# Side-chain edits in a nanobody designed against a bacterial N-acetyltransferase

The starting design was a 125-residue nanobody modelled against bacterial [ribosomal protein uS5]-alanine N-acetyltransferase. All structures and changes in binding described here were computed predictions, not laboratory measurements.

Target sequence: MKLPELQTERLLLRLPNIEDVPSLLDYHKRNRLHLKPFSPVFPEDFFTAEYWRVKVEGSIDEFHLGLACRFFLFPLDDPERVVGHCSFSQVFRGVFHACYLGYTVDRELEGGGYMREGLREAIRYMFEEWNLHRIMANYLPHNVRSGRLLRHLGFVPEGYARDYLLIDGKWEDHILTSLTNYQWRSDG

Starting design: QVQLVESGGGSVQAGGSLRLSCAASGKTFSVYAMGWFRQAPGKEREGVAALNLGDGSTYYADSVKGRFTVSLDNAKNTVYLQMNSLKPEDTALYYCAAFEWERYGSSYSTSYTYWGQGTQVTVSA

Predicted complex (target, then binder):
């Protein structure tokens, strides 16, 4: 598969490369406190160039093996600045044909529709090019912004998972949601 | 921590076969996929084959489809790469990799990759 470059009205979505490491560090440092209540405790080396170099290389490896597709978001008018990510991971085939979605956006861009815009195009790509049947996205019940975004993208609640993930040092419940591709094709 | 130990490399004539093994130990319950990569001198590392441990699905690079088969022995936590009909172009250092489950389900979909030391495969004309 060729590495994708997706363009929306305001965003470029693509996989990271080694030259992005400074911008990846900057994004995570700028958003550290904003994201903390909704994120796992990060490893001690999370805010180092070496950590992100390894992660960039790993994300390319996962893509080439069909295991994950981890986009970062760049504004078209500032295409070297990371302003978010959306990652499609743990791709399973067989009778499942599905993956998990995680995402964050820069605090400065919240409320501007950027993640909705980016995810709409990224989801289209995953359904059309990866021919997935379902995408699952799970969110903290008190993360109202995430719940609203997923609803606007057409995700439907499927369940409630108790003590689902260790977030900011606490086991947290999650609302389980999914989006179904009704145009999914059997390939033979 | 996951440790990977590869074996089975060596020299073979074109048309021959080899079977590579990758034994995994440590916190292997966190691994959802294992794969084989190769790097020839002066070339970039390329993915060769992979096995998703959750659903049993496999991936093969176009250059090895029909010749290579990846498989799992659950009892030994060992992934195999059966390489048949070997060509000189298959000459490379072959690496095993293990892909860890993401600890976070929603905000940060990241994974760790563990690598073995590599095993040399040389195919002579």
């Amino acid at each position: 598969m060729k590495l994708p470059e997706l363009q929306t009205e305001r965003l470029l979505l693509r996989l990271p490369n080694i030259e992005d490491v400074p911008s990846l560090l900057d994004y995570h440092k700028r958003n550290r406190l904003h994201l903390k209540p909704f994120s796992p405790v990060f490893p001690e080396d999370f805010f180092t160039a070496e950590y992100w170099r390894v992660k960039v290389e790993g994300s390319i490896d996962e893509f080439h093996l069909g295991l994950a597709c981890r986009f970062f978001l760049f504004p078209l008018d500032d295409p070297e600045r990371v302003v978010g990510h959306c990652s499609f991971s743990q791709v399973f085939r067989g009778v499942f044909h599905a993956c998990y979605l995680g995402y964050t956006v820069d605090r400065e861009l919240e409320g501007g529709g950027y993640m909705r815009e980016g995810l709409r195009e990224a989801i289209r790509y995953m359904f059309e090019e990866w021919n997935l049947h379902r995408i699952m996205a799970n969110y903290l019940p008190h993360n109202v912004r995430s719940g609203r975004l997923l609803r606007h993208l057409g995700f439907v609640p499927e369940g409630y998972a108790r003590d689902y993930l260790l977030i900011d040092g606490k086991w947290e419940d999650h609302i389980l949601t999914s989006l179904t591709n009704y145009q999914w094709r059997s390939d033979g | 921590q996951v440790q990977l130990v590869e074996s089975g490399g060596g020299s073979v004539q074109a048309g021959g076969s080899l079977r590579l093994s990758c034994a995994a130990s440590g916190k292997t319950f966190s691994v959802y996929a294992m794969g084989w990569f190769r790097q020839a001198p002066g070339k970039e590392r390329e993915g060769v084959a992979a096995l998703n441990l959750g659903d049993g699905s496999t991936y093969y690079a176009d250059s090895v489809k029909g010749r290579f088969t990846v498989s799992l022995d659950n009892a030994k936590n060992t992934v195999y790469l059966q390489m048949n009909s070997l060509k000189p172009e298959d000459t490379a250092l072959y690496y095993c990799a293990a892909f860890e489950w993401e600890r976070y389900g929603s905000s940060y979909s990241t994974s760790y990759t563990y690598w073995g030391q590599g095993t040399q495969v040389t195919v002579s004309a």

Numbering runs sequentially along each chain, not by an antibody scheme, and residues belong to the binder unless assigned to the target.

The nanobody used all three CDR loops and part of its framework. F37, A50, Y59 and F99 gathered around target L65, on a helix where target D61 formed a salt bridge with framework R45. CDR2 lay against the target loop carrying F92 and R93, while CDR3 reached as far as target H28, H85 and N138. Each variant was compared with the parent sequence, meaning the best design at that point.

## 1. Y59F and G105I

In CDR2, Y59 hydrogen-bonded to the backbone of target H64 and rested on target L65, while G105 in CDR3 only grazed target L165. With both edits, binding was expected to stay about level with the parent sequence, which was retained.

F59 kept the packing but lacked the hydroxyl for the hydrogen bond, and I105 settled against target L165. Losses elsewhere, including the bond from Y32 to target E62, may have offset that gain.

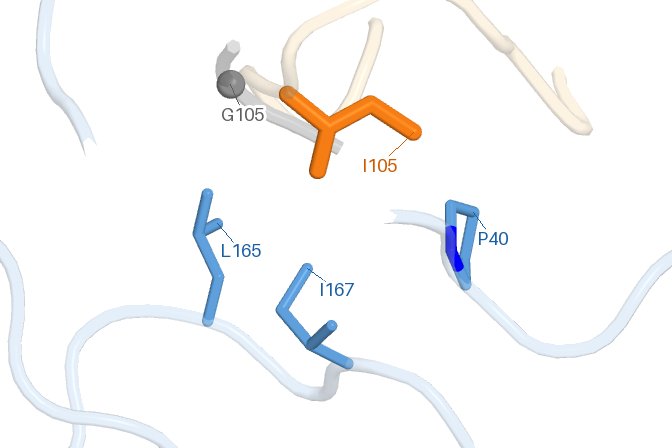
G105I near target P40, L165 and I167, with the old side chain in gray, the new one in orange and target residues in blue. Here and below, any dashes link polar atoms that lie close in one sampled model; the discussion ignores those that don't recur across predictions.

## 2. T110W

T110 in CDR3 lay against K55 on a target helix. In summary, tryptophan was predicted to be a neutral change, and it was not kept.

The indole contacted target W52, R70 and F72 instead, suggesting that covering this patch offered little net benefit.

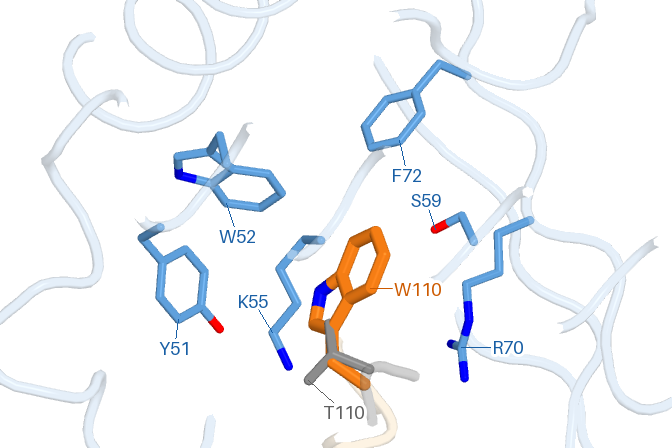
T110W beside target W52, K55, R70 and F72.

## 3. S57W and S106E

S57 in CDR2 touched target R93, and S106 in CDR3 touched target N138. Introducing both edits was predicted to improve binding, and this variant became the parent sequence.

W57 offered target R93 a broad aromatic face, generally a good partner for arginine. E106 hydrogen-bonded to target N143 and S146, packed against target Y139 and L140, and paired backbone to backbone with target Y103. Its longer reach and hydrogen-bond acceptors probably suited this site, although the two contributions were not separated.

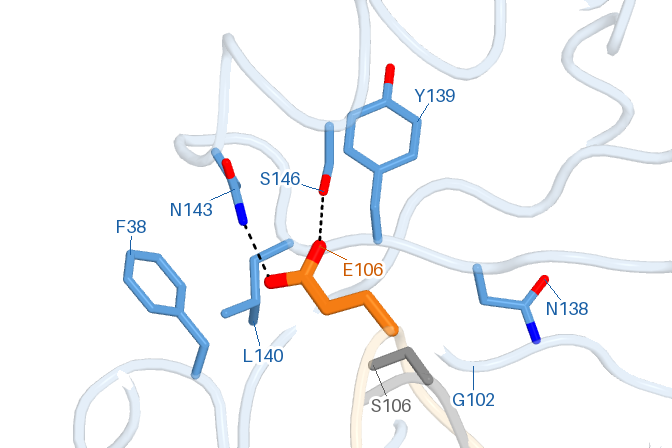
S106E among target N138, Y139, L140, N143 and S146.

## 4. Y104R and Y108E

Within CDR3, Y104 met target Y100 and N138, and Y108 nestled among target H28, L35, F42, H85 and T104. The modelled effect of replacing both was neutral, so the parent sequence stood.

R104 merely brushed target P40, and E108 retained only target H85. The contacts do not explain why losing so much packing cost so little.

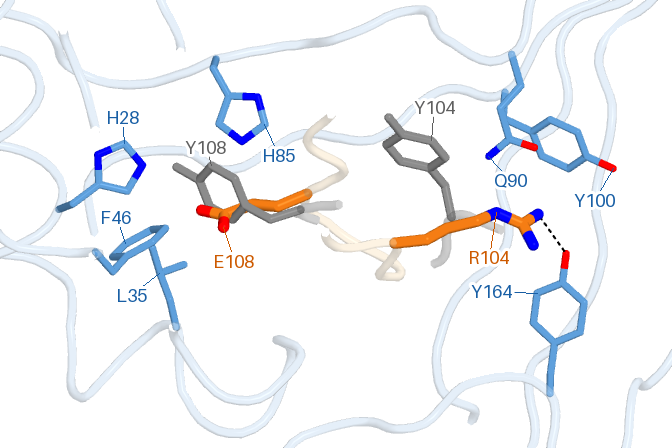
Y108E and Y104R with target H28, L35, H85 and Y100.

## 5. T110E and S111E

Both CDR3 residues sat by target K55, T110 touching it lightly and S111 bonding through its backbone. The two glutamates greatly weakened predicted affinity and were discarded.

E110 found no stable partner. E111 gained a salt bridge to target R70 and a hydrogen bond to target S89, but approached the like charge of target E62. Repulsion, the cost of stripping water from carboxylates and lost CDR2 contacts may all have contributed.

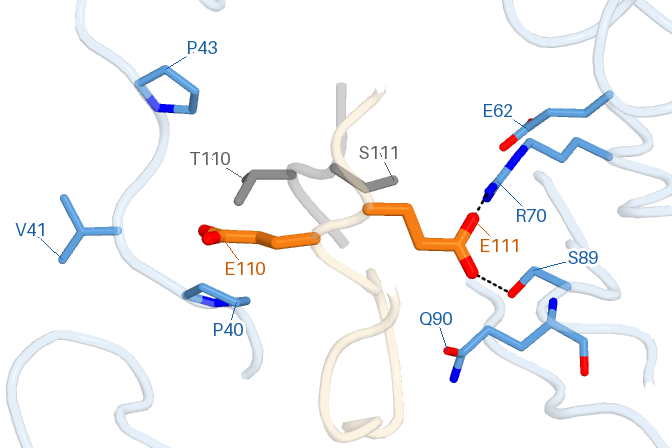
S111E and T110E with target P40, E62, R70 and S89.

## 6. D55M and E102Y

D55 in CDR2 lay against target F92 and R93, bonding to the latter's backbone, while the backbone of E102 in CDR3 bonded to target Q90. Once both were replaced, binding was expected to decrease, and the variant was set aside.

Neither new residue held a lasting contact, and N52 lost its bond to target V91. The more hydrophobic side chains apparently disrupted polar contacts along this target loop without replacing them.

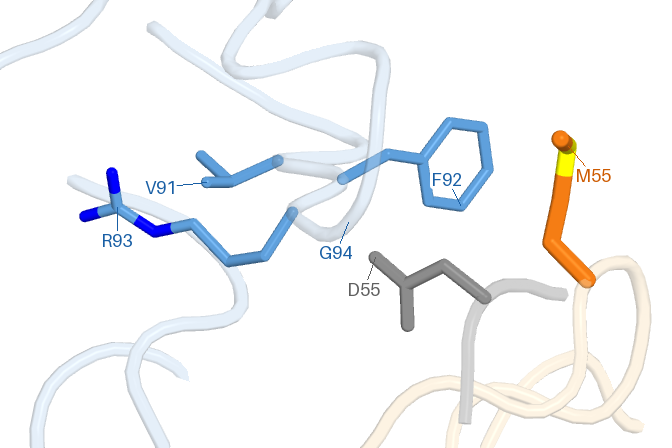
D55M beside target V91, F92, R93 and G94.

## 7. Y32V and S111V

Y32 in CDR1 rested on target L67, and the S111 backbone bonded to target K55. The pair of valines amounted to a predicted setback and was not carried forward.

V32 lost steady contact, V111 moved against target E62, and the binder shifted, separating F37 from target L65 and N52 from target F92. Either the missing ring or a branched side chain constraining CDR3 could have prompted the shift.

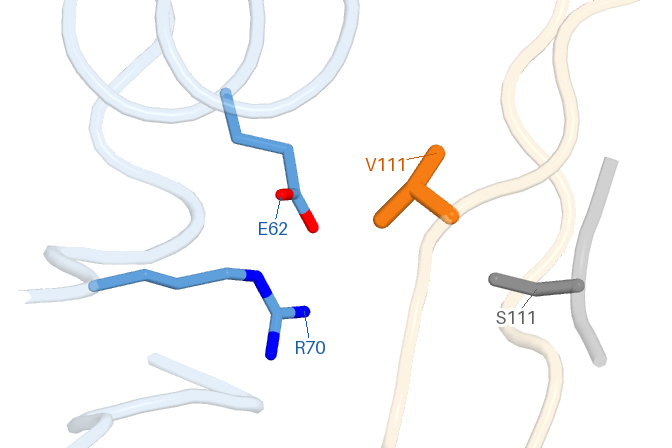
S111V near target E62 and R70, with the old binder superimposed on the new pose.

## 8. T110Y

T110 still made only glancing contact with target K55. With tyrosine introduced, binding was predicted to improve, and the edit joined S57W and S106E in the parent sequence.

Y110 lay across target P40, F42, P43 and F46 and hydrogen-bonded to the backbone of target P40. Covering this nonpolar loop probably supplied the gain; tryptophan, in an earlier background, had settled on a different patch. Elsewhere, R103 gained a bond to the backbone of target Y164.

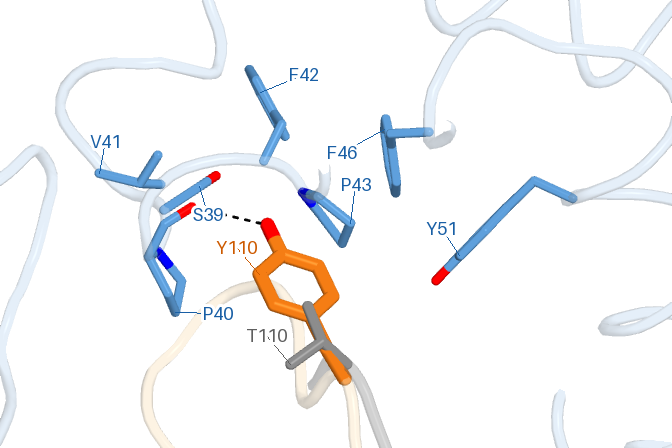
T110Y with target P40, F42, P43 and F46.

## 9. Y59K and F99A

Y59 contacted target H64 and L65, and F99 in CDR3 covered target E62, L65 and L67. The computed effect of these edits was strongly detrimental, and neither was kept.

K59 touched target M1 instead, A99 scarcely reached the two leucines, and the binder changed position. Removing both rings probably dismantled the hydrophobic cluster around target L65.

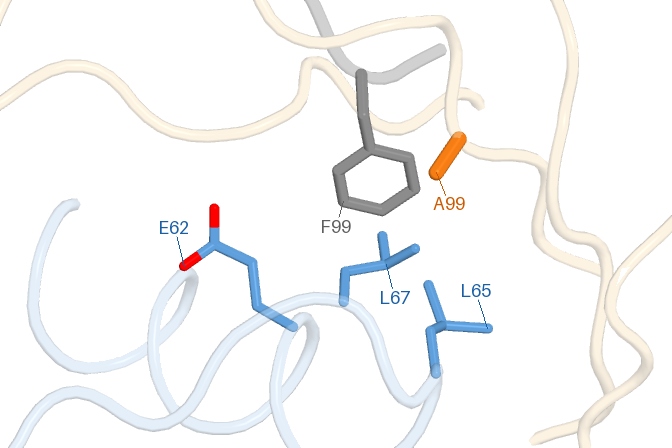
F99A opposite target E62, L65 and L67.

## 10. F99L and G105Q

F99 covered target E62, L65 and L67, while G105 skimmed target L101, N138, L165 and H174. This pair sharply weakened predicted affinity and was dropped.

L99 no longer reached target L67. Q105 bonded to the backbone of target F38 and met target P40, L165 and I167 in a shifted pose. Reduced coverage at 99 or lost glycine flexibility at 105 could account for the decline.

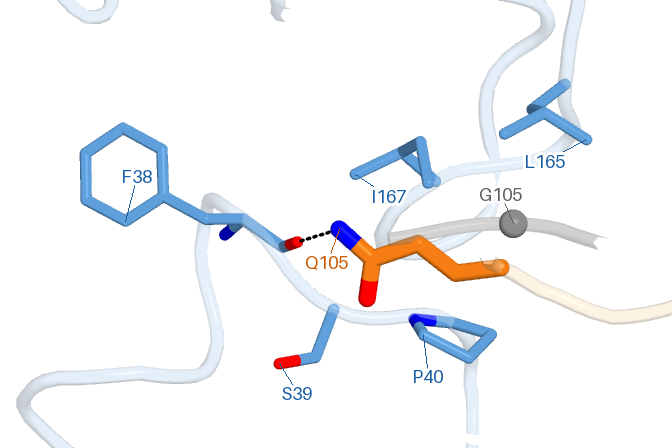
G105Q near target F38, P40, L165 and I167, with the old binder superimposed on the new pose.

## 11. Y104D and S109Y

Y104 leaned on target Y100 and bonded through its backbone to target N138; S109 hardly reached target K55. With both edits in place, binding was expected to fall far below that of the parent sequence, which was retained.

D104 made only faint contacts, while Y109 engaged target H28, W52 and H85. A poorly partnered charge may have been costly, or Y109 may have crowded the site used by Y108.

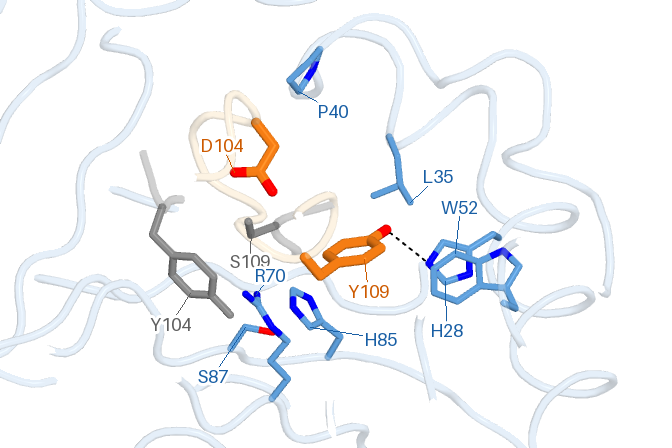
Y104D and S109Y with target H28, P40, W52 and H85, the old binder superimposed on the new pose.

## 12. W57Q and Y110I

W57 contacted target G66 and R93, and Y110 spanned the target loop from P40 to F46. Overall, the variant was a large predicted setback and was rejected.

Q57 retained only target R93. I110 kept target P40 and P43 but lost the hydrogen bond and both phenylalanines. Reduced aromatic surface was a plausible cause, though this variant alone could not show which position mattered.

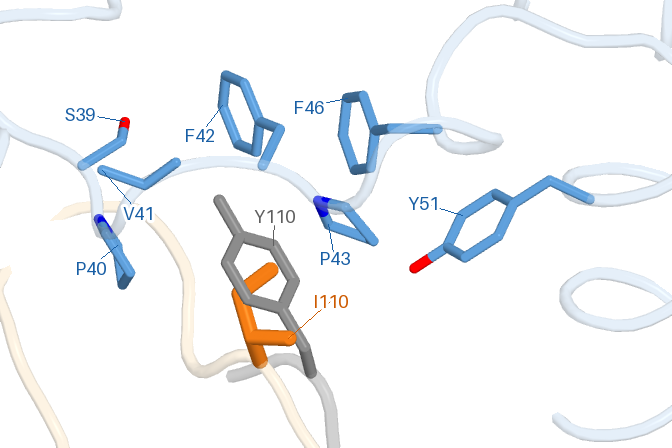
Y110I against target P40, F42, P43 and F46.

## 13. A50F and S107Y

A50 in CDR2 touched target L65, and S107 in CDR3 hydrogen-bonded to target S39 and the backbone of target F38. Introducing the two rings was predicted to weaken binding, so the parent sequence was unchanged.

F50 gained no new partner. Y107 exchanged the serine's bonds for others to target H85 and N143, while Y32 and E102 lost contacts with target Q90. The added bulk may have displaced neighbouring residues.

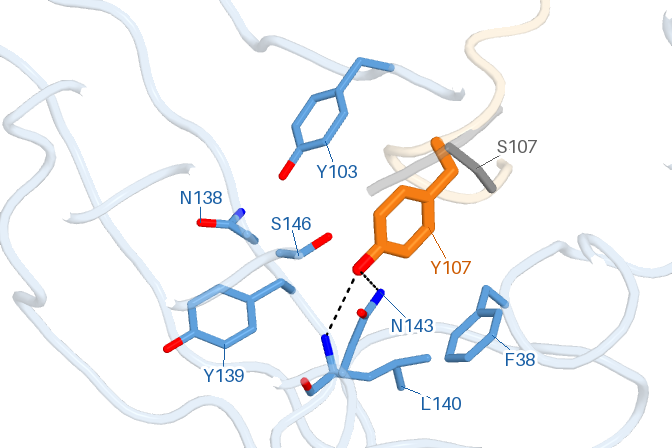
S107Y among target F38, Y103, N138 and N143.

## 14. Y110L

Y110 bonded to the backbone of target P40 and covered the neighbouring nonpolar residues. The predicted effect of leucine was neutral, and tyrosine stayed.

L110 held only target P40 and P43, implying that covering these prolines mattered more than the hydrogen bond. Isoleucine had made the same contacts, which pointed tentatively to W57Q as the liability in variant 12.

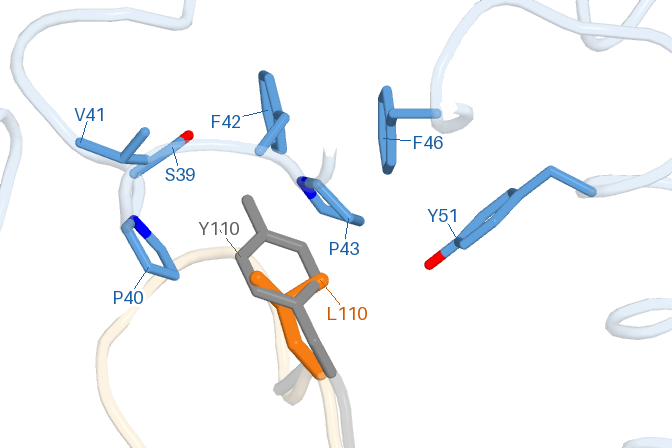
Y110L against target P40, F42, P43 and F46.

## 15. W57R

W57 lay against target G66 and R93. Arginine here greatly weakened modelled affinity and was not adopted.

R57 still touched target R93 but lost target G66, and Y32 withdrew from target Q90 and F92. Exchanging an aromatic face for a positive charge beside an arginine was probably unfavorable. This single edit gave the clearest evidence for the value of W57.

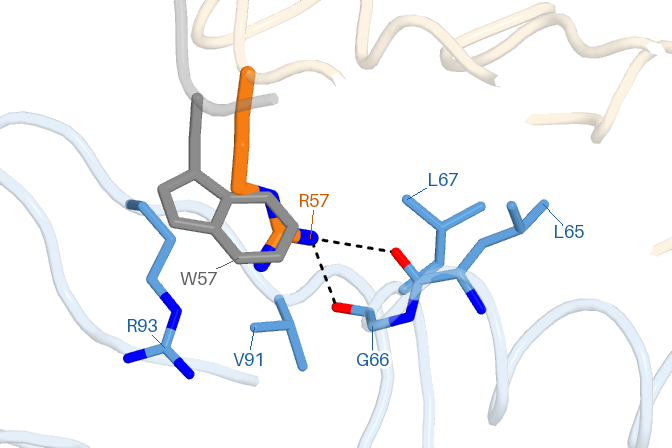
W57R near target L65, G66, L67 and R93.

## 16. W101L and Y110T

W101 in CDR3 rested on target Q90 and F92, and Y110 covered the loop around target P40. With both reduced in size, binding was expected to decrease, and the edits were discarded.

L101 lost target F92, and T110 kept only target P40. Undoing the earlier gain at 110 could have been sufficient, so the cost of W101L remained uncertain.

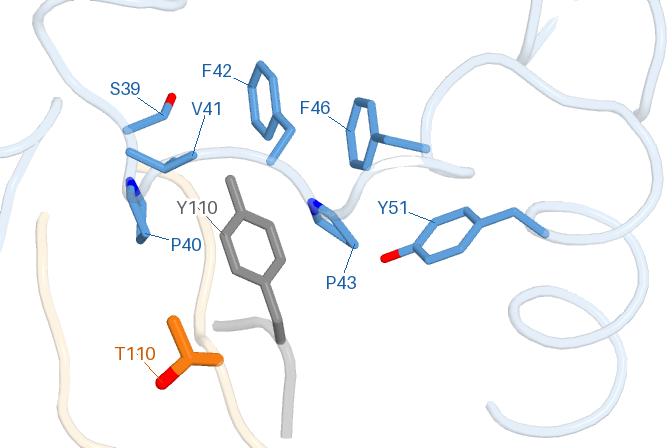
Y110T beside target P40, F42, P43 and F46.

## 17. R103D and Y104P

R103 in CDR3 contacted target Y164 and L165, bonding to the former's backbone, while Y104 met target Y100 and N138. Together the edits were a predicted improvement, and both were kept.

D103 only grazed target L165, but P104 packed against target Y100 and Y164 and preserved the backbone bond to target N138. E102 gained a salt bridge to target R70 and a bond to target S89, despite nearing target E62. Proline may have stiffened a useful loop shape, though neither edit was isolated and the same E102 contacts had not rescued variant 12.

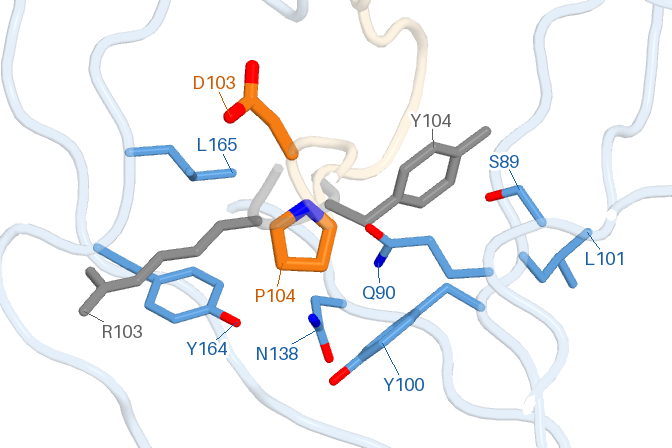
Y104P and R103D with target Y100, N138, Y164 and L165.

## The resulting design and the target's preferences

Variant 17 was the best design overall. It carried S57W, R103D, Y104P, S106E and T110Y, had a confidently modelled interface, and was predicted to bind far better than the start.

Final design: QVQLVESGGGSVQAGGSLRLSCAASGKTFSVYAMGWFRQAPGKEREGVAALNLGDGWTYYADSVKGRFTVSLDNAKNTVYLQMNSLKPEDTALYYCAAFEWEDPGESYSYSYTYWGQGTQVTVSA

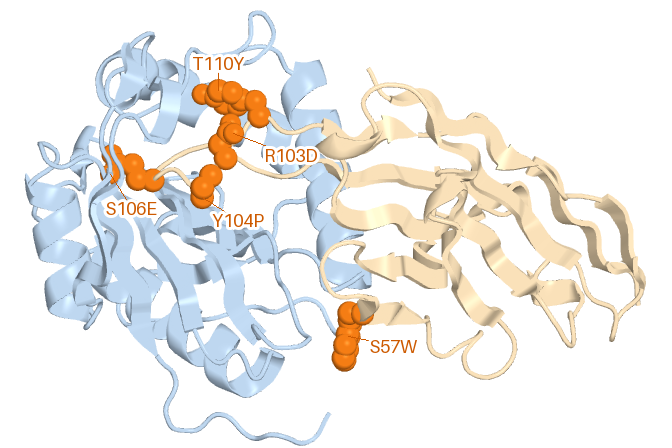
The whole final complex, with the target in pale blue, the binder in pale orange and side chains that differ from the start as orange spheres.

The predictions favored aromatic side chains at 59 and 99 around target L65, and tryptophan at 57 against target R93, alongside hydrogen bonds from N52 and D55. Framework F37, R45 and W115 met target D61 but were never varied. In CDR3, they favored a sizeable hydrophobic residue at 110 covering target P40 and P43, with tyrosine and leucine about equal. They also favored glutamate at 106 near target N143, and aspartate and proline at 103 and 104, although these came only from paired edits.

The predictions disfavored arginine at 57 most clearly. Paired edits also cautioned against shrinking F99, placing glutamates at both 110 and 111, enlarging both 50 and 107, putting valines at 32 and 111, or replacing the acids at 55 and 102 with hydrophobic residues. All three variants that shifted the pose lowered predicted binding despite making new contacts.